Exploring the interface of a minibinder against a RidA family protein

The surface this binder covers on its target, a bacterial RidA family protein, consists of one side of a helix and the loops around it. It is largely polar, with amide side chains, charged groups and exposed backbone available for hydrogen bonding. The binder, a 78-residue miniprotein, meets it with several beta strands and their connecting loops.

Target sequence: MPASPFPHIYNTDQAPKAIGPYSQAAAAGDLLFISGQLPIDPQTGEFASGGIEERSRQCLNNVTAIAQAAETDLSRAVKVNIYLTDMGNFERVNRVYAEYFAGEPPARLAIQVAGLPKNADIEIEAVISL

Starting binder sequence: GGDDDDANVRVTVVKSDGITYITVQIKGQPRPQVVVLFNPNERASFVVRDAKGRKRRVTVPTSASPAEIEAAVREALR

The predicted pose of the binder on its target:
């Protein structure tokens, strides 16, 4: 038998373009795996200005836009990972996060990392049910 | 539709800084659906799910007001 069908790949111009050897999202079975989103405004190519709140919103908006390309949304999130360069920002990030995950929230990881691409201070990735 | 359909769905639409935020809460479901649109194209197209989980595509002009978007979402969910 030939190899199994390849995972479905999703992309949208409503989130930052992939600028390396990765896809914005790929699906296997009923799960959509969304690449980590930097706080980049897809229309300007620049980080969202302001504080960590604005950058958190931008990450989550990028995740949401990619989910919509796969005809799903954050209400079907299974796991969300938050990567910060400074855990001192966690409470501020958490307040923004709560706006996107009302009701029964998904599983979550939040950790401090030594660095993120492009010197970002936050990156968010998600696994979402299709 | 019918009056029961309208009472069972809450649609909130907010436009801010060129971004449109759409929240669809169906009574009895544990989480609202969240759609975020930012696009210079003439039309925006997105998917919401009805109370039975069926996907419903909504297409609106990018210039649509919050009220027009709410109406389109409600129509798609009838």

The target's helix presents Asn61, Thr64 and Gln68 to the binder's strands. On one side lie the target loops carrying Gln14 and Pro42. On the other lie the loop running from Glu71 to Ala77 and the loop around Glu104.

All structures here are predictions, and every effect comes from comparing computed interfaces, with nothing measured. Each candidate is built on the current lead, meaning the best design so far, and is judged against it. Changes are always made in the binder.

1. The candidate with F38Q is predicted to bind far better than the starting design. The binder's Phe38, on the third strand, rests against the target's Gln14, Pro42 and Asn61, with a backbone hydrogen bond to Gln14. Glutamine keeps that bond and the contacts with Pro42 and Asn61. Its side chain adds hydrogen bonds to the target's Gln58, Asn62 and Gln14 backbone, while its own backbone now also reaches Gln43. The likely lesson is that a site lined with amides is better served by another amide, which can both donate and accept hydrogen bonds, than by a phenyl ring. This candidate becomes the current lead.

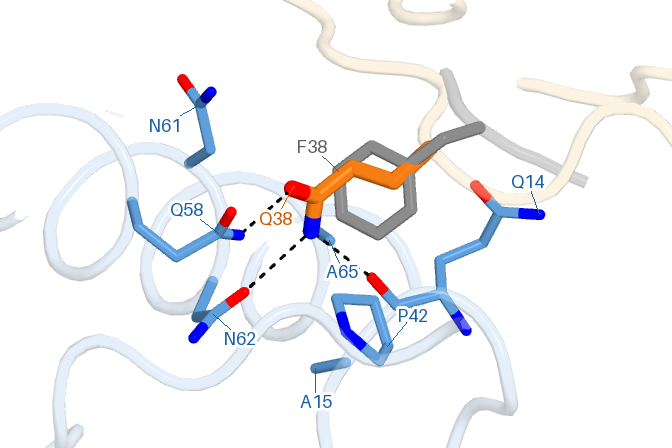
The F38Q change near target Gln14, Pro42, Gln58, Asn61 and Asn62, with the old side chain in gray, the new one in orange and target residues in blue. These views use one predicted model apiece and draw its polar contacts as dashes; a bond that most other predictions lack is treated as absent in the text.

2. With R31D/E42Q, predicted binding is about the same. From its loop, the binder's Arg31 hydrogen bonds to the target backbone at Ser75, Ala77 and Glu104. Aspartate bonds instead to the backbone of Gly103 and Glu104 and still touches Ser75. Nearby, the binder's Pro30 loses its backbone bond to the target's Glu104, and Pro32 leaves Ala102. Binder position 42 has no consistent contact in either form. The new bonding pattern may make up for the losses, although the two changes cannot be separated. Neither is carried forward.

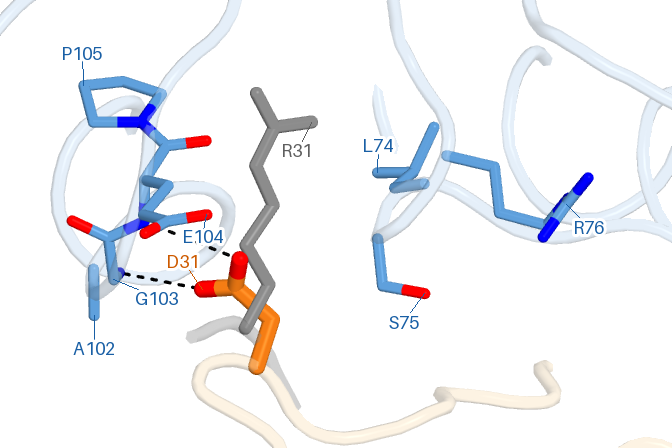
The R31D change beside target Ser75, Gly103 and Glu104.

3. R31N/V36A gives a poorer predicted binder. Asparagine retains hydrogen bonds to the target backbone at Ser75 and Glu104 but not at Ala77, and the backbone bond from the binder's Pro30 is lost. On the third strand, the binder's Val36 lies against the target's Asn61 and Thr64, whereas the smaller alanine reaches only Asn61. Either the reduced bonding or the thinner contact with the helix could be responsible.

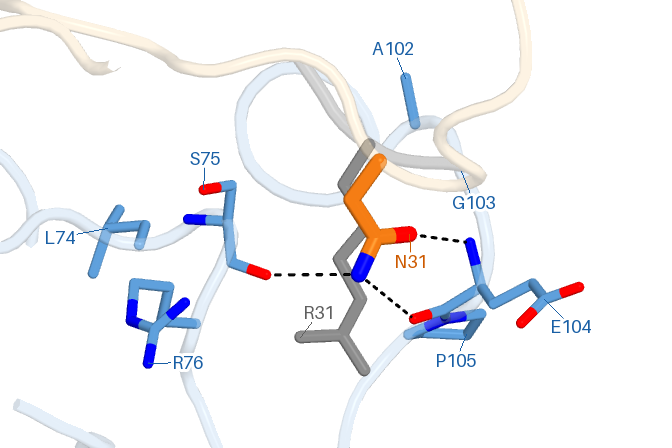
The R31N change with target Ser75, Arg76 and Glu104.

4. The predicted effect of R31V is negative. Valine still touches the target's Ser75 and Glu104, but its hydrocarbon side chain cannot replace the hydrogen bonds of arginine. The binder's Pro30 and Pro32 also lose their backbone bond to Glu104 and contact with Ala102, respectively. Those two losses accompanied R31D/E42Q without a net cost, so the missing hydrogen bonds at position 31 are the more plausible cause.

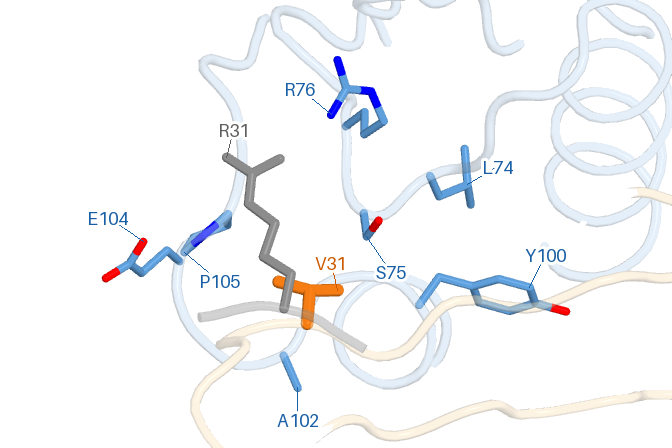
The R31V change near target Ser75, Ala102 and Glu104.

5. F46Q brings a predicted loss. The binder's Phe46, on the fourth strand, lies against Gln68 of the target helix, and glutamine makes only glancing contact there. The same substitution helped at position 38, where it found hydrogen-bond partners. Here it gains none and appears simply to give up the ring's broad surface.

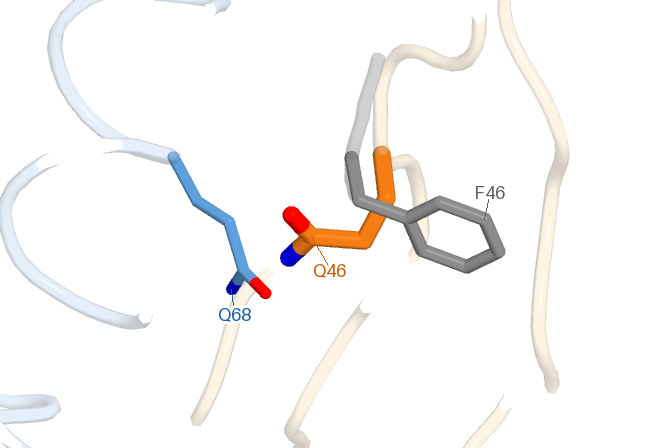
The F46Q change next to target Gln68.

6. The R31W candidate is predicted to bind far worse. Tryptophan spreads over the target's Ser75, Ala102, Gly103 and Glu104, yet makes none of the hydrogen bonds that arginine does. The binder's Pro30 loses both its backbone bond and its close contact with Glu104. A rigid, bulky ring probably fits badly between these target loops and displaces its neighbor.

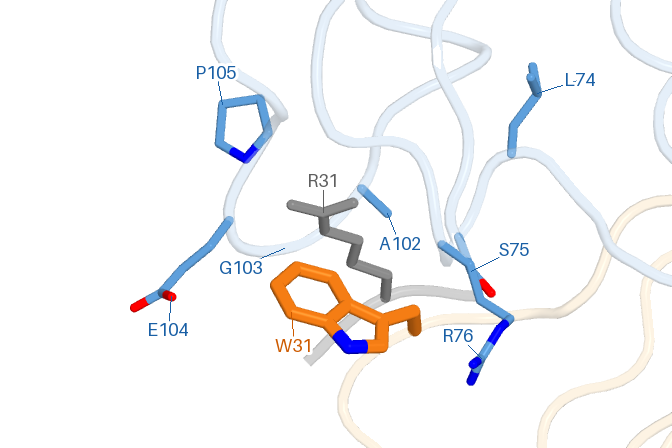
The R31W change among target Ser75, Ala102, Gly103 and Glu104.

7. For P40K, the predicted effect is positive. The binder's Pro40, in the loop after the third strand, leans on the target's Gln43. Lysine forms a hydrogen bond to that residue through its backbone, and the binder's Asn39 gains one to the target's Gln14. No salt bridge appears, so the benefit may come from replacing proline, which restricts the backbone and has no amide hydrogen to donate. The current lead now carries F38Q/P40K.

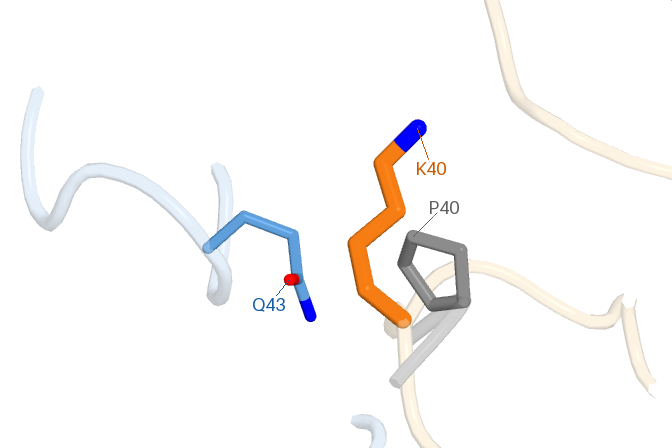
The P40K change beside target Gln43.

8. V35A leaves predicted binding essentially unchanged. The binder's Val35, on the third strand, sits against the target's Gln68, while alanine only grazes Thr64 and Gln68. Meanwhile the backbone of the binder's Val34 picks up a hydrogen bond to the target's Asp73. Either the valine contact is worth little or the new bond offsets its loss. The current lead keeps Val35.

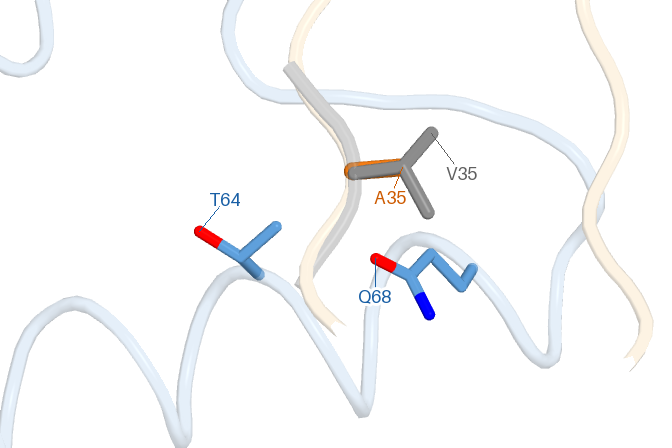
The V35A change facing target Thr64 and Gln68.

9. A large predicted loss follows R31Q/R49L. Glutamine at binder position 31 touches the target's Ser75, Phe101 and Gly103 and bonds to the Glu104 backbone, but the bonds to Ser75 and Ala77 are gone. On the fourth strand, the binder's Arg49 lies against the target's Arg76 despite their matching charges. Leucine removes that pairing along with most of the contact. Any relief of repulsion seems to be outweighed, though the loss cannot be assigned to one change.

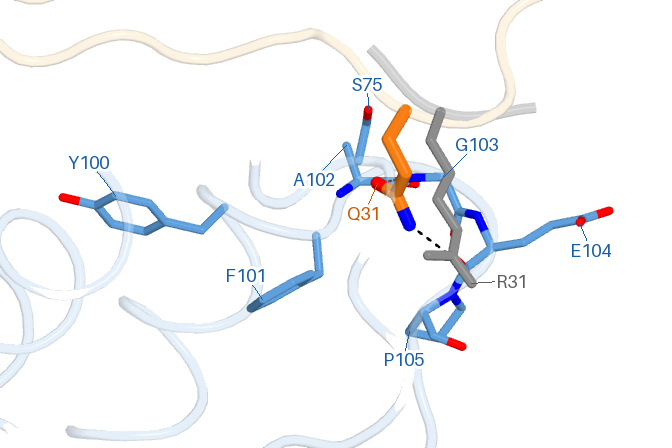
The R31Q change near target Ser75, Phe101, Gly103 and Glu104.

10. V35P makes a much poorer predicted binder. The modelled complex has no reliable arrangement, so nothing can be said about what replaces the contact between the binder's Val35 and the target's Gln68. Since alanine is tolerated here, the smaller contact surface is an unlikely explanation. More probably, proline distorts the third strand, which also carries the binder's Gln33, Val36 and Gln38 to the interface.

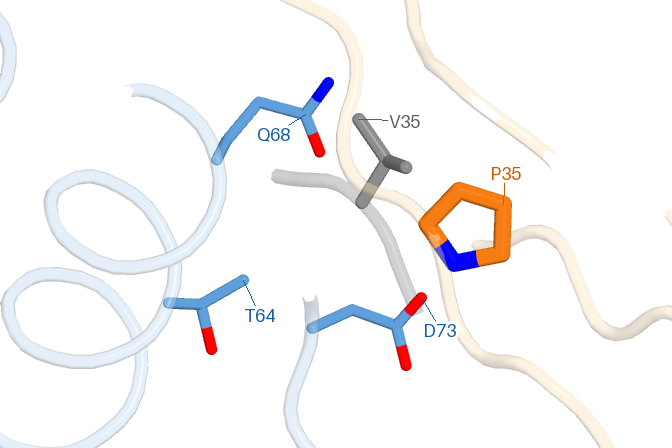
The V35P change with target Thr64, Gln68 and Asp73.

11. The predicted effect of N41K is neutral. In the current lead, the binder's loop residue Asn41 hydrogen bonds to the target's Asp13, and lysine turns this into a salt bridge. One polar interaction replaces another, and water may compete well enough for the charges that little is gained. The change is not kept.

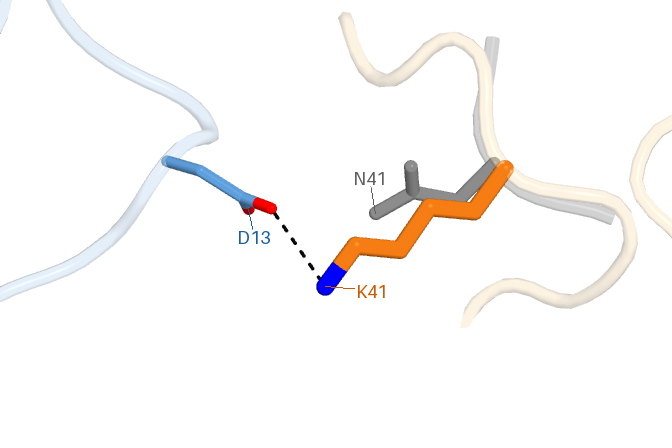
The N41K change next to target Asp13.

12. With R49E, the binder is predicted to bind worse. Glutamate does form a salt bridge with the target's Arg76, replacing the close approach of two positive charges. However, the binder's Lys55 loses its salt bridge to the target's Glu71 and bonds to that residue's backbone instead. The new negative charge may unsettle the interactions around Glu71, so a pair that looks better in isolation need not improve its neighborhood.

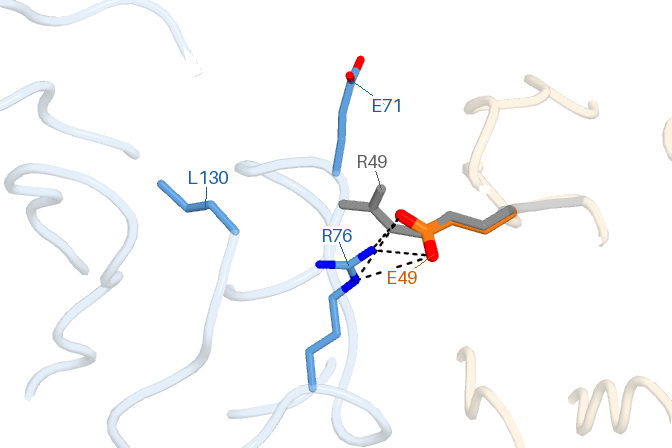
The R49E change near target Glu71, Arg76 and Leu130.

13. V47H/R49H has a strongly negative predicted effect. The binder's Val47, on the fourth strand, rests against the target's Glu71. Histidine keeps this contact and adds a hydrogen bond, while His49 still touches the target's Arg76. But the binder's Arg57 loses its salt bridge to Glu71, and farther away Asn39 loses its bond to the target's Gln14. The two rings may shift how the sheet sits on the target, although their separate contributions are unknown.

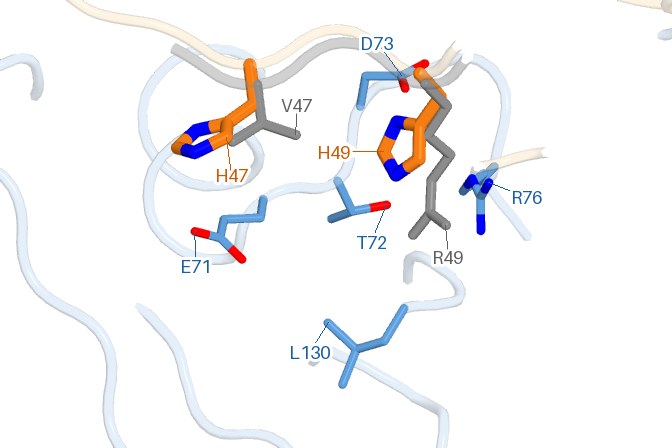
The V47H/R49H changes beside target Glu71, Asp73 and Arg76.

14. R31E yields a far poorer predicted binder. No dependable binding geometry emerges, so there are no new contacts to compare with the bonds from the binder's Arg31 to the target's Ser75, Ala77 and Glu104. Glutamate cannot donate hydrogen bonds as arginine does, but neither can aspartate, which was tolerated alongside E42Q in an earlier lead. Charge alone therefore does not account for the result, and side-chain length may matter too.

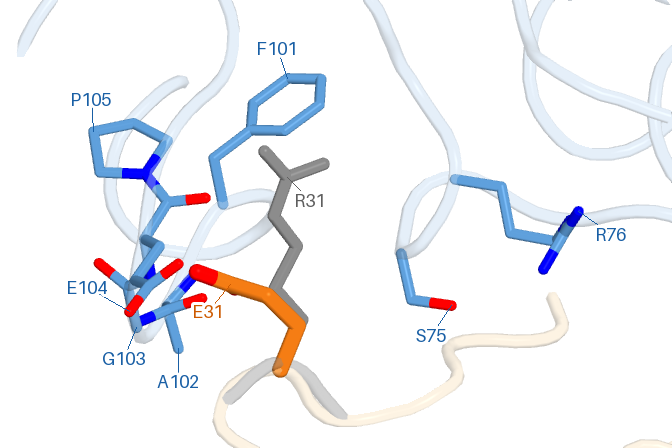
The R31E variant laid onto the earlier design's pose, near target Ser75, Arg76 and Glu104.

15. Q38F, which restores the starting residue, causes a large predicted loss. Phenylalanine touches the target's Gln14 and Pro42, but the hydrogen bonds from binder position 38 to Gln14, Gln43, Gln58 and Asn62 all disappear. So does the bond from the binder's Asn39 to Gln14. The reversal supports the view that this site needs polar partners, even with Lys40 present in the binder.

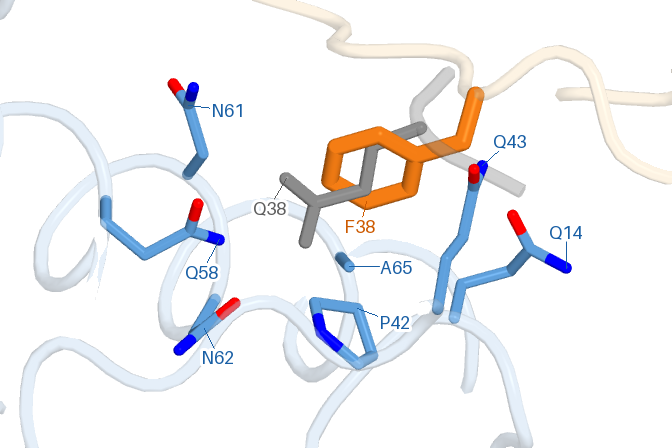
The Q38F change among target Gln14, Pro42, Gln43, Gln58 and Asn62.

16. The V47N candidate is predicted to bind much worse. Asparagine hardly reaches the target's Glu71, and the salt bridge from the binder's Arg57 to Glu71 is lost, as it was with V47H/R49H. Valine is branched and well suited to a beta strand, so it may steady the sheet and help hold Glu71 where the binder's fifth strand can engage it.

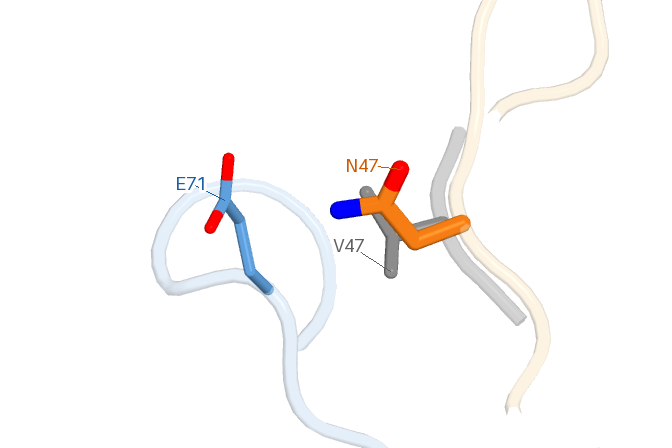
The V47N change next to target Glu71.

17. I19Y/P61R produces a predicted gain. On the second strand, the binder's Ile19 only brushes the target's Asn61. Tyrosine lies against that residue and extends a hydrogen bond to the target's Gln58. The binder's Gln38 rearranges, giving up Pro42, Gln58 and Asn61 for side-chain hydrogen bonds to Gln14 and Gln43. Binder position 61, on the fifth strand, has no lasting target contact as proline or arginine. Tyrosine offers the more visible explanation, but an indirect effect of P61R cannot be excluded. Both changes enter the current lead.

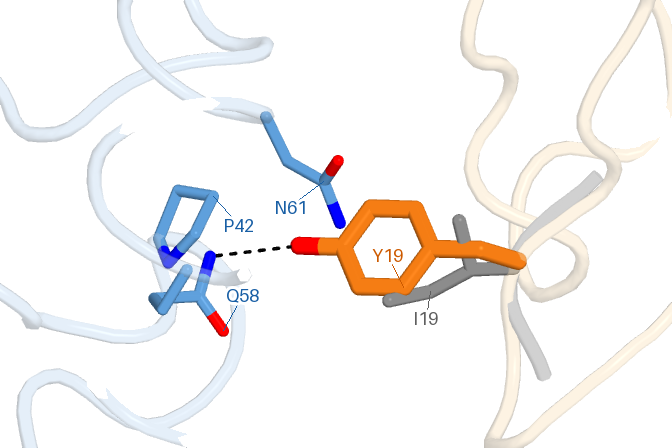
The I19Y change near target Pro42, Gln58 and Asn61.

18. K55R makes no appreciable difference to predicted binding. The binder's Lys55, on the fifth strand, lies against the target's Glu71 and forms a salt bridge with it. Arginine keeps the bridge, though not the close packing, which suggests that either positive side chain can serve. Lysine stays.

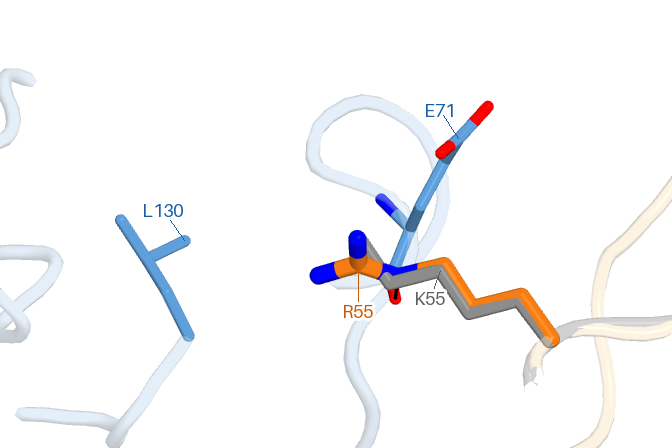
The K55R change with target Glu71 and Leu130.

The best design overall is candidate 17, which carries I19Y/F38Q/P40K/P61R. It is predicted to bind far better than the starting design, and its interface is modelled with confidence.

Final binder sequence: GGDDDDANVRVTVVKSDGYTYITVQIKGQPRPQVVVLQNKNERASFVVRDAKGRKRRVTVRTSASPAEIEAAVREALR

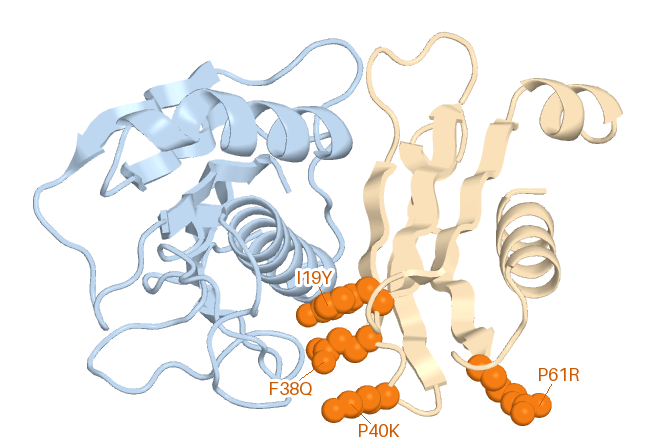
The whole final complex, with the target in pale blue, the binder in pale orange and side chains that differ from the start as orange spheres.

For this target, the predictions favor hydrogen-bonding side chains at the amide-rich patch formed by Gln14, Gln43, Gln58 and Asn61. Glutamine at binder position 38 has the clearest support, and lysine is preferred to proline at position 40. The binder's Tyr19 and Tyr21 combine ring contact with hydrogen bonds to the helix, although Tyr19 was tested only with P61R and Tyr21 was never varied. Alongside them, the binder's Val36 covers the target's Asn61 and Thr64, and phenylalanine is preferred to glutamine at position 46.

At the other end, the predictions favor keeping the binder's Arg31, which bonds to exposed target backbone at Ser75, Ala77 and Glu104. Only aspartate, paired with E42Q, holds level with it. The target's Glu71 is best met by valine at binder position 47 and positive side chains at 55 and 57, and the binder's Arg49 is worth keeping despite the nearby target Arg76. The choices to avoid are phenylalanine at 38, proline at 35, valine, tryptophan or glutamate at 31, asparagine at 47, and any new salt bridge or hydrogen bond that comes at the expense of the charge pairs with Glu71.